Nanobody interface edits against a sugar aldolase

The target was a sugar aldolase from Enterobacterales: MTTLAKEEHALREEMIRIAASFFQRGYATGSAGNLSLLLPDGNILATPTGSCLGNLDPQRLSKVDPQGEWLSGDKPSKEVRFHLALYRNNPCCKAVVHLHSTWSTALSCLEGLDPQNVIRPFYPPMW

Starting nanobody (both chains numbered sequentially): QVQLQESGGGLVQPGGSLRLSCAASGSISSLFRMGWYRQDPGKGRELVALIYRRGYLEYAGSVKGRFTISRDNAKNTVYLEMSSLKPEDTAVYYCNADRGSIDEPDVDFWGQGTQVTVSS

All structures and binding outcomes were predictions, unsupported by experimental measurement.

Design 1 changed Y to E at position 52 and E to I at position 58 in CDR2. Y52 had rested against target W70, L71 and S72 and hydrogen-bonded to the G73 backbone, while E58 had formed a salt bridge with target R60. The pair ranked worse than the start, which remained the working design. No reliable pose emerged; losing either the ring or the salt bridge could have been responsible.

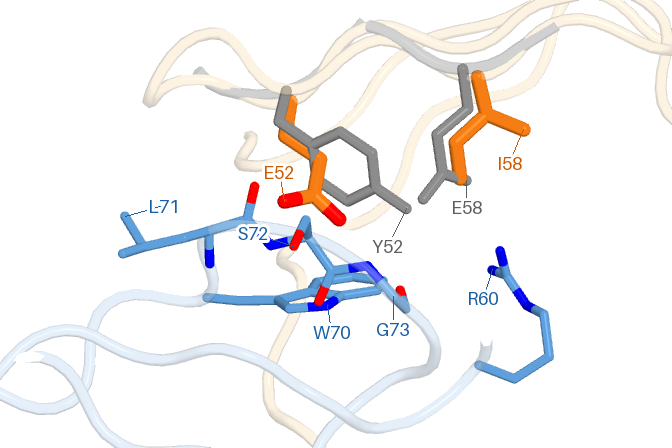
Y52E and E58I overlaid on the earlier pose near target R60 and W70 to G73, with old side chains gray, new ones orange and target residues blue. These views use one predicted model apiece and draw its polar contacts as dashes; the text follows the consensus of the predictions, so the two can differ.

Design 2 changed R to K at position 53, where arginine had formed a salt bridge with target E69. The predicted effect was negative. The binding geometry was uncertain, but since lysine kept the charge, arginine's reach or branched tip probably mattered.

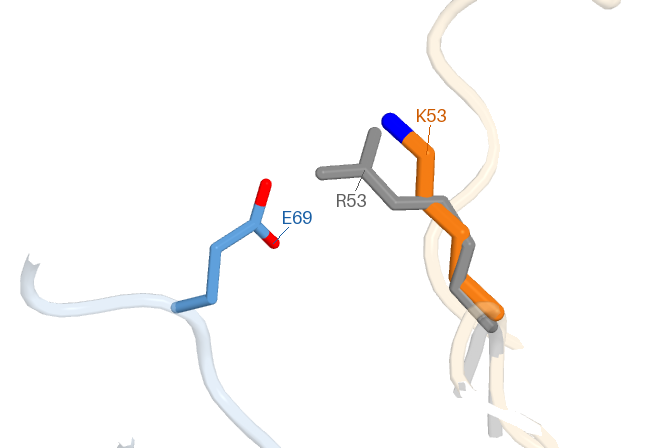
R53K beside target E69.

Design 3 changed Y to I at position 52, replacing the ring beside target W70, L71 and S72. It scored below the working design and could not be placed confidently. A branched aliphatic group apparently could not substitute for a flat aromatic surface.

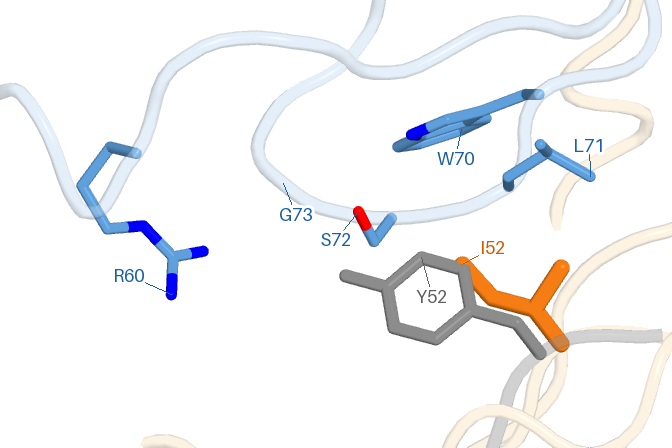
Y52I with target R60 and W70 to G73.

Design 4 changed L to F at position 31, a CDR1 site without persistent target contact. Predicted affinity rose, and this became the working design. F31 made no lasting contact either, leaving the gain unexplained.

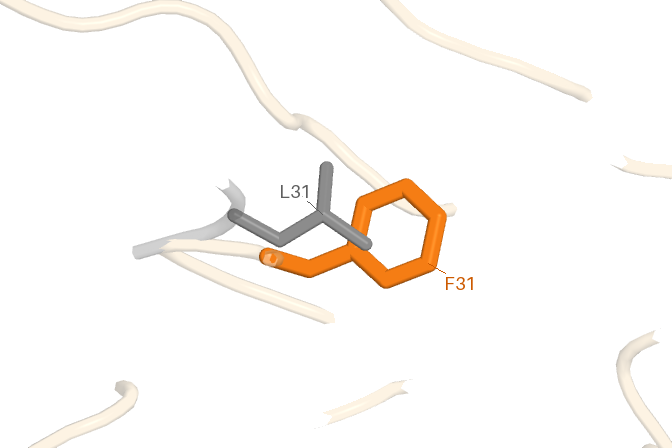
L31F, with no target residue close enough to draw.

Design 5 changed F to V at position 32 and Y to F at position 52. F32 had touched target E69 and W70, and Y52 the target stretch from W70 to G73. The result ranked far better and was carried forward. V32 retained only the W70 contact, while F52 kept tyrosine's packing without the G73 hydrogen bond. Binder I102 lost target G68 and gained R81, binder D106 gained a salt bridge to target K78, and binder R54 lost its bridge to target E69. Trimming may have eased the fit around W70, although neither edit was tested alone.

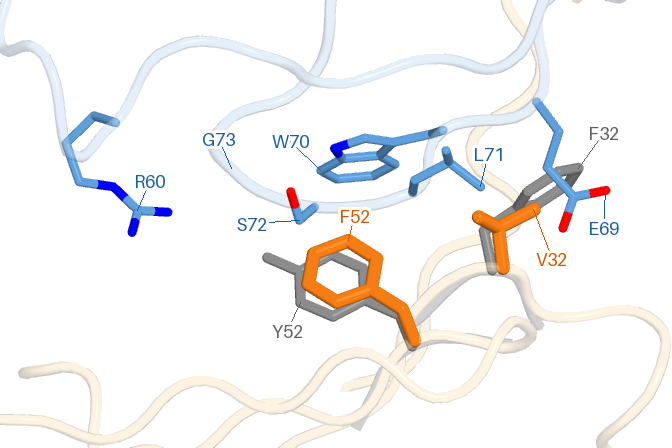
Y52F and F32V with target R60 and E69 to G73.

Design 6 changed D to E at position 103 in CDR3, lengthening an acid paired with target R81. Predicted affinity was essentially unchanged, and the edit was not kept. E103 only grazed R81; binder D106 lost its bridge to target K78, while binder R54 regained its bridge to target E69. These exchanges may have offset one another.

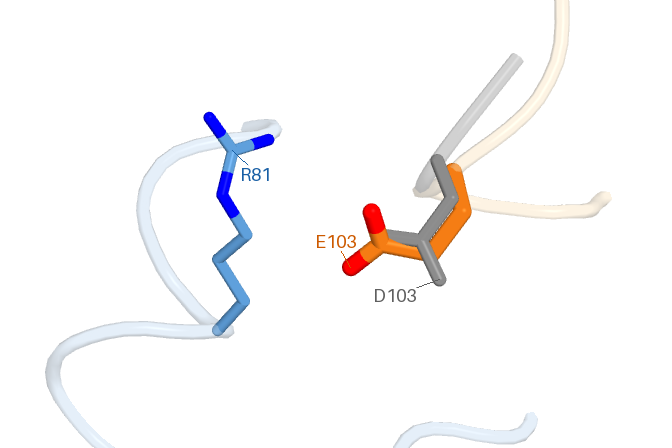
D103E beside target R81.

Design 7 changed P to V at position 105, where proline had brushed target K78. It scored level with the working design, which was retained. Valine's contact was equally marginal, suggesting that this side chain contributed little.

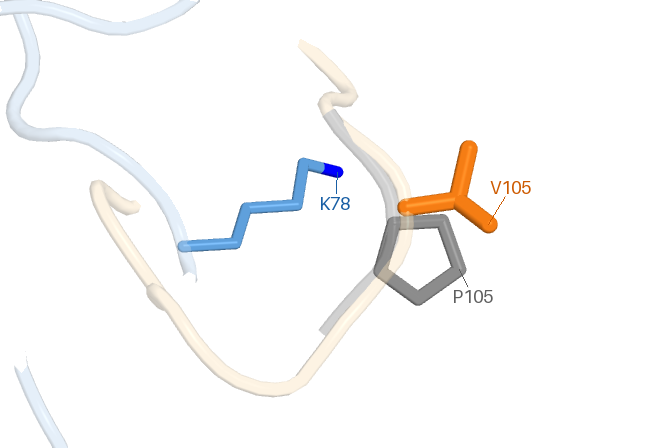
P105V beside target K78.

Design 8 changed R to L at position 33, whose arginine had lain against target W70. It was predicted to bind much more weakly. Leucine still met W70, but binder D98 lost its packing there, and binder Y56 lost target L71. Arginine may have helped organize the surrounding interface.

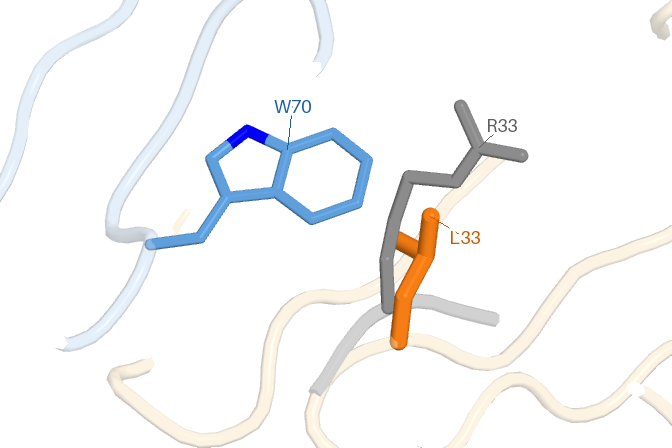
R33L beside target W70.

Design 9 changed R to F at position 53, the partner of target E69. Predicted affinity fell sharply, and no dependable pose was found. Phenylalanine could not form a salt bridge, which, with the lysine result, suggested a specific preference for arginine.

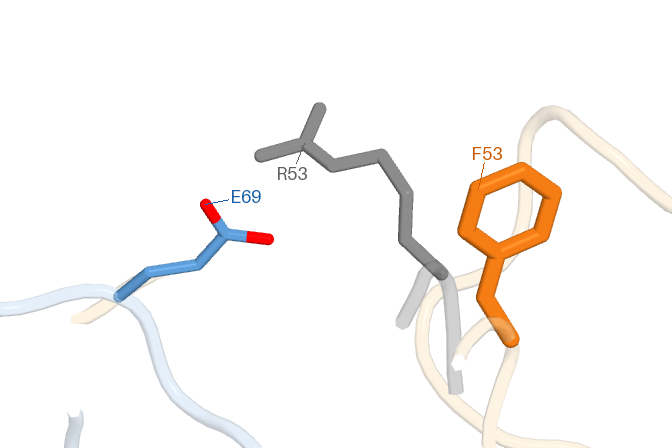
R53F beside target E69.

Design 10 changed R to K at position 54 and Y to T at position 56. R54 had bridged to target D65 and touched E69 and L71; Y56 had hydrogen-bonded to target K63 and covered L71 and S72. The predicted effect was neutral, and neither edit was kept. K54 reproduced arginine's contacts, while T56 touched S72 and hydrogen-bonded to the L71 backbone. The preserved charge and alternative hydrogen bond probably sufficed.

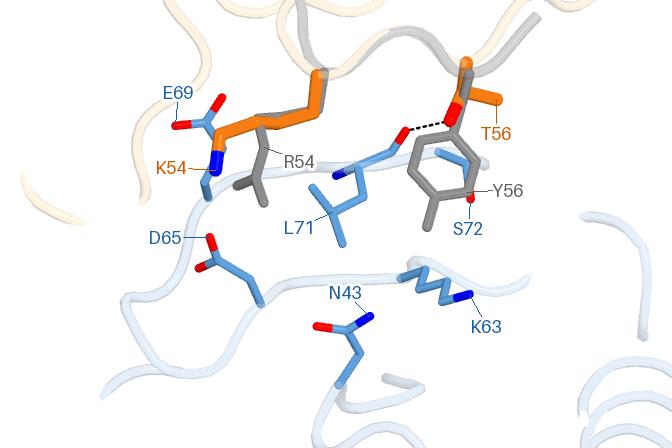
R54K and Y56T with target K63, D65, E69, L71 and S72.

Design 11 changed D to L at position 98 and S to G at position 101. D98 had touched target W70 and formed a salt bridge with K75, whereas S101 had scarcely reached target K78. The pair was predicted to bind more tightly and became the working design. L98 lay against W70 without the salt bridge, and the G101 backbone hydrogen-bonded to K75. Binder I102 traded target R81 for G68 and K78, and binder Y56 settled against target K63. Binder R33 no longer packed against W70, and binder D106 lost its bridge to K78. A nonpolar neighbor for the tryptophan, a more flexible loop, or both could have explained the gain.

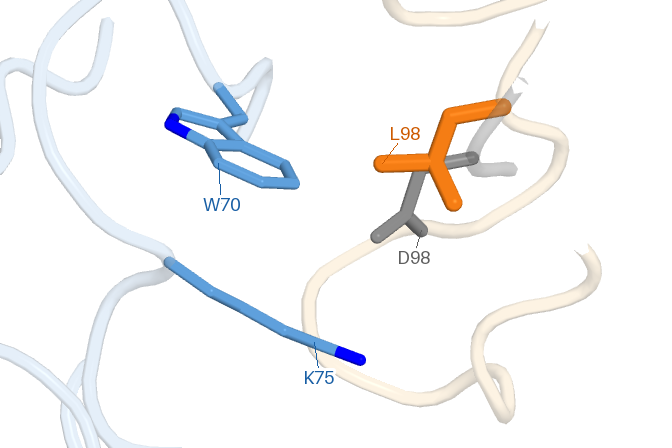
D98L with target W70 and K75.

Design 12 changed V to W at position 32 and Y to D at position 56. V32 had contacted target W70, and Y56 target K63, L71 and S72. It ranked far worse, with no trustworthy pose. The bulky indole may have crowded W70, or aspartate may have suited the surface around L71 poorly.

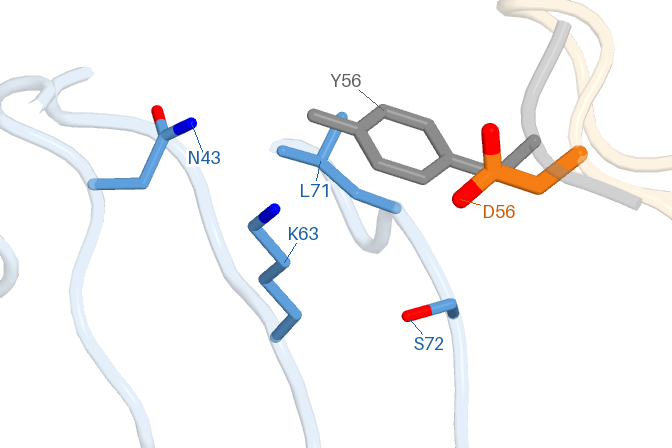
Y56D with target N43, K63, L71 and S72.

Design 13 changed R to D at position 53 and Y to A at position 56, replacing the partner of target E69 and the ring over target K63, L71 and S72. The predicted effect was strongly negative. The pose was unresolved, but repulsion from E69 and reduced packing were both plausible causes.

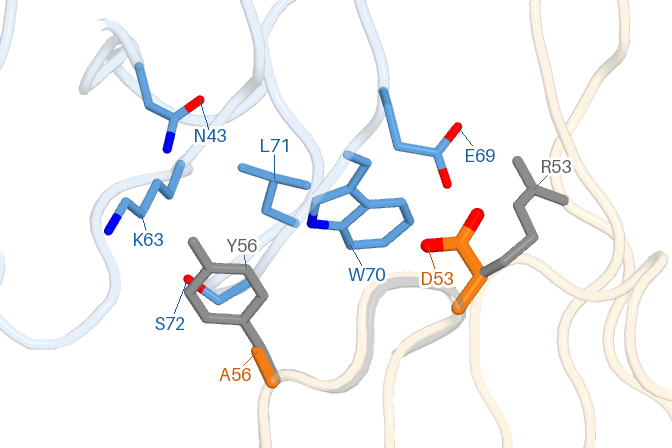
Y56A and R53D overlaid on the earlier pose, near target K63 and E69 to S72.

Design 14 changed F to S at position 52 and I to E at position 102. F52 had covered target W70, L71 and S72, and I102 had nestled among target G68, P76, K78 and V80. It scored far below the working design. The binder shifted, with S52 just grazing L71 and E102 bridging to target R81. Among other rearrangements, binder E58 exchanged its bridge to target R60 for a hydrogen bond to S72. New polar contacts apparently could not replace the lost hydrophobic packing, though each edit's share was unknown.

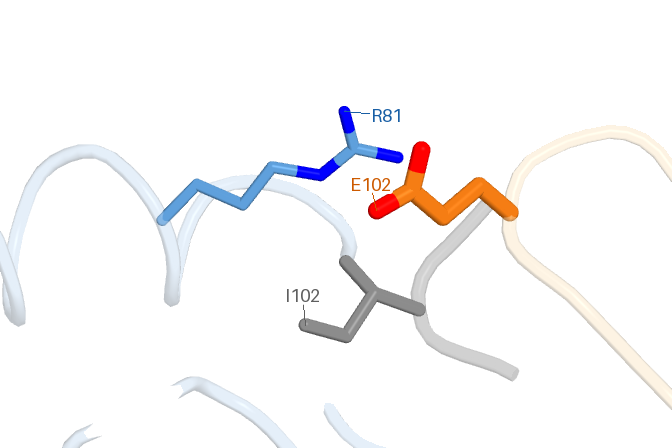
I102E beside target R81, with the old binder overlaid on the new pose.

Design 15 changed F to Y at position 52 and Y to D at position 56. Both old rings had touched target L71 and S72, with F52 also reaching target W70 and Y56 target K63. Predicted affinity fell steeply. Y52 regained the hydrogen bond to the target G73 backbone but lost W70, and D56 kept only S72. Diminished packing at either site was a likely cause.

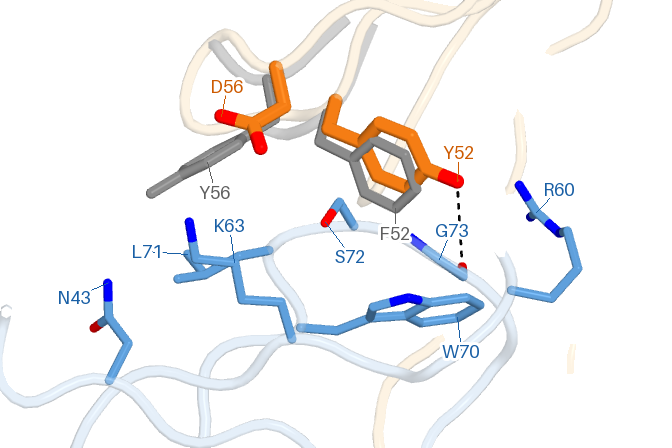
F52Y and Y56D with target K63 and W70 to G73.

Design 16 changed R to K at position 53 and R to G at position 54, whose arginines had paired with target E69 and D65, respectively. It ranked much worse. K53 hardly reached E69 and G54 had no stable contact, so the loss probably reflected disengagement from this acidic patch.

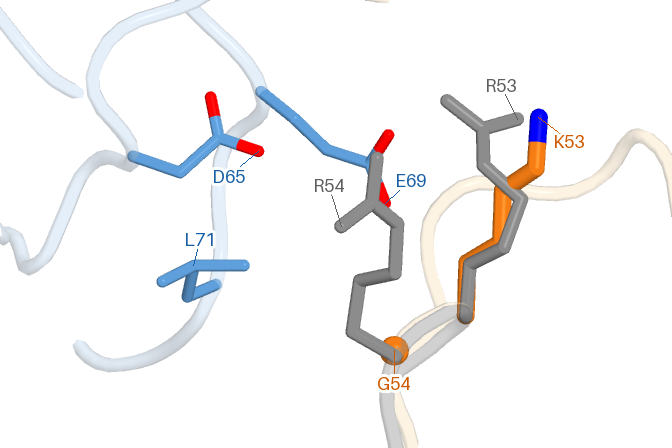
R54G and R53K with target D65, E69 and L71.

Design 11 was the best overall, combining F31, V32, F52, L98 and G101. It ranked far better than the start and had a confidently predicted interface.

Its sequence was: QVQLQESGGGLVQPGGSLRLSCAASGSISSFVRMGWYRQDPGKGRELVALIFRRGYLEYAGSVKGRFTISRDNAKNTVYLEMSSLKPEDTAVYYCNALRGGIDEPDVDFWGQGTQVTVSS

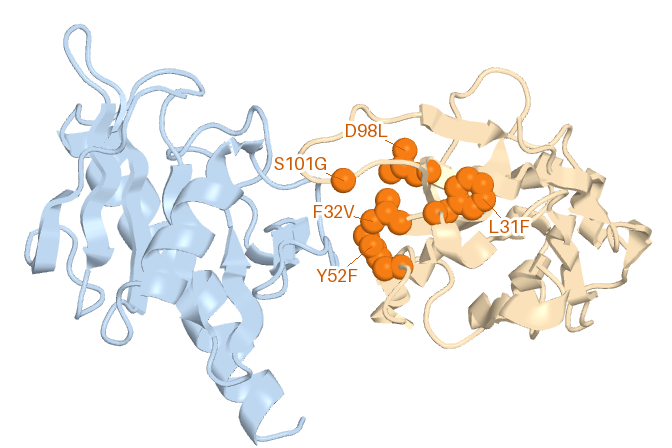
The final complex, with the target pale blue, the binder pale orange and side chains differing from the start as orange spheres.

Overall, the predictions favored nonpolar packing around target W70, from phenylalanine at binder position 52, valine at 32 and leucine at 98, although each arrived in a paired edit. Target E69 and D65 were best met by arginine at 53 and either arginine or lysine at 54. Position 56 accepted tyrosine or threonine beside target L71 and S72. Hydrophobic binder I102 lay against target P76 and V80, acidic binder E58 and D106 paired with target R60 and K75, respectively, and backbone hydrogen bonds joined binder G101 and E104 to K75. Phenylalanine at 31 and arginine at 33 were each favored over leucine, for reasons their own contacts did not reveal. The predictions argued against replacing binder R53 or removing the ring at 52 and, on evidence from paired edits only, against tryptophan at 32, glycine at 54, aspartate or alanine at 56, and glutamate at 102.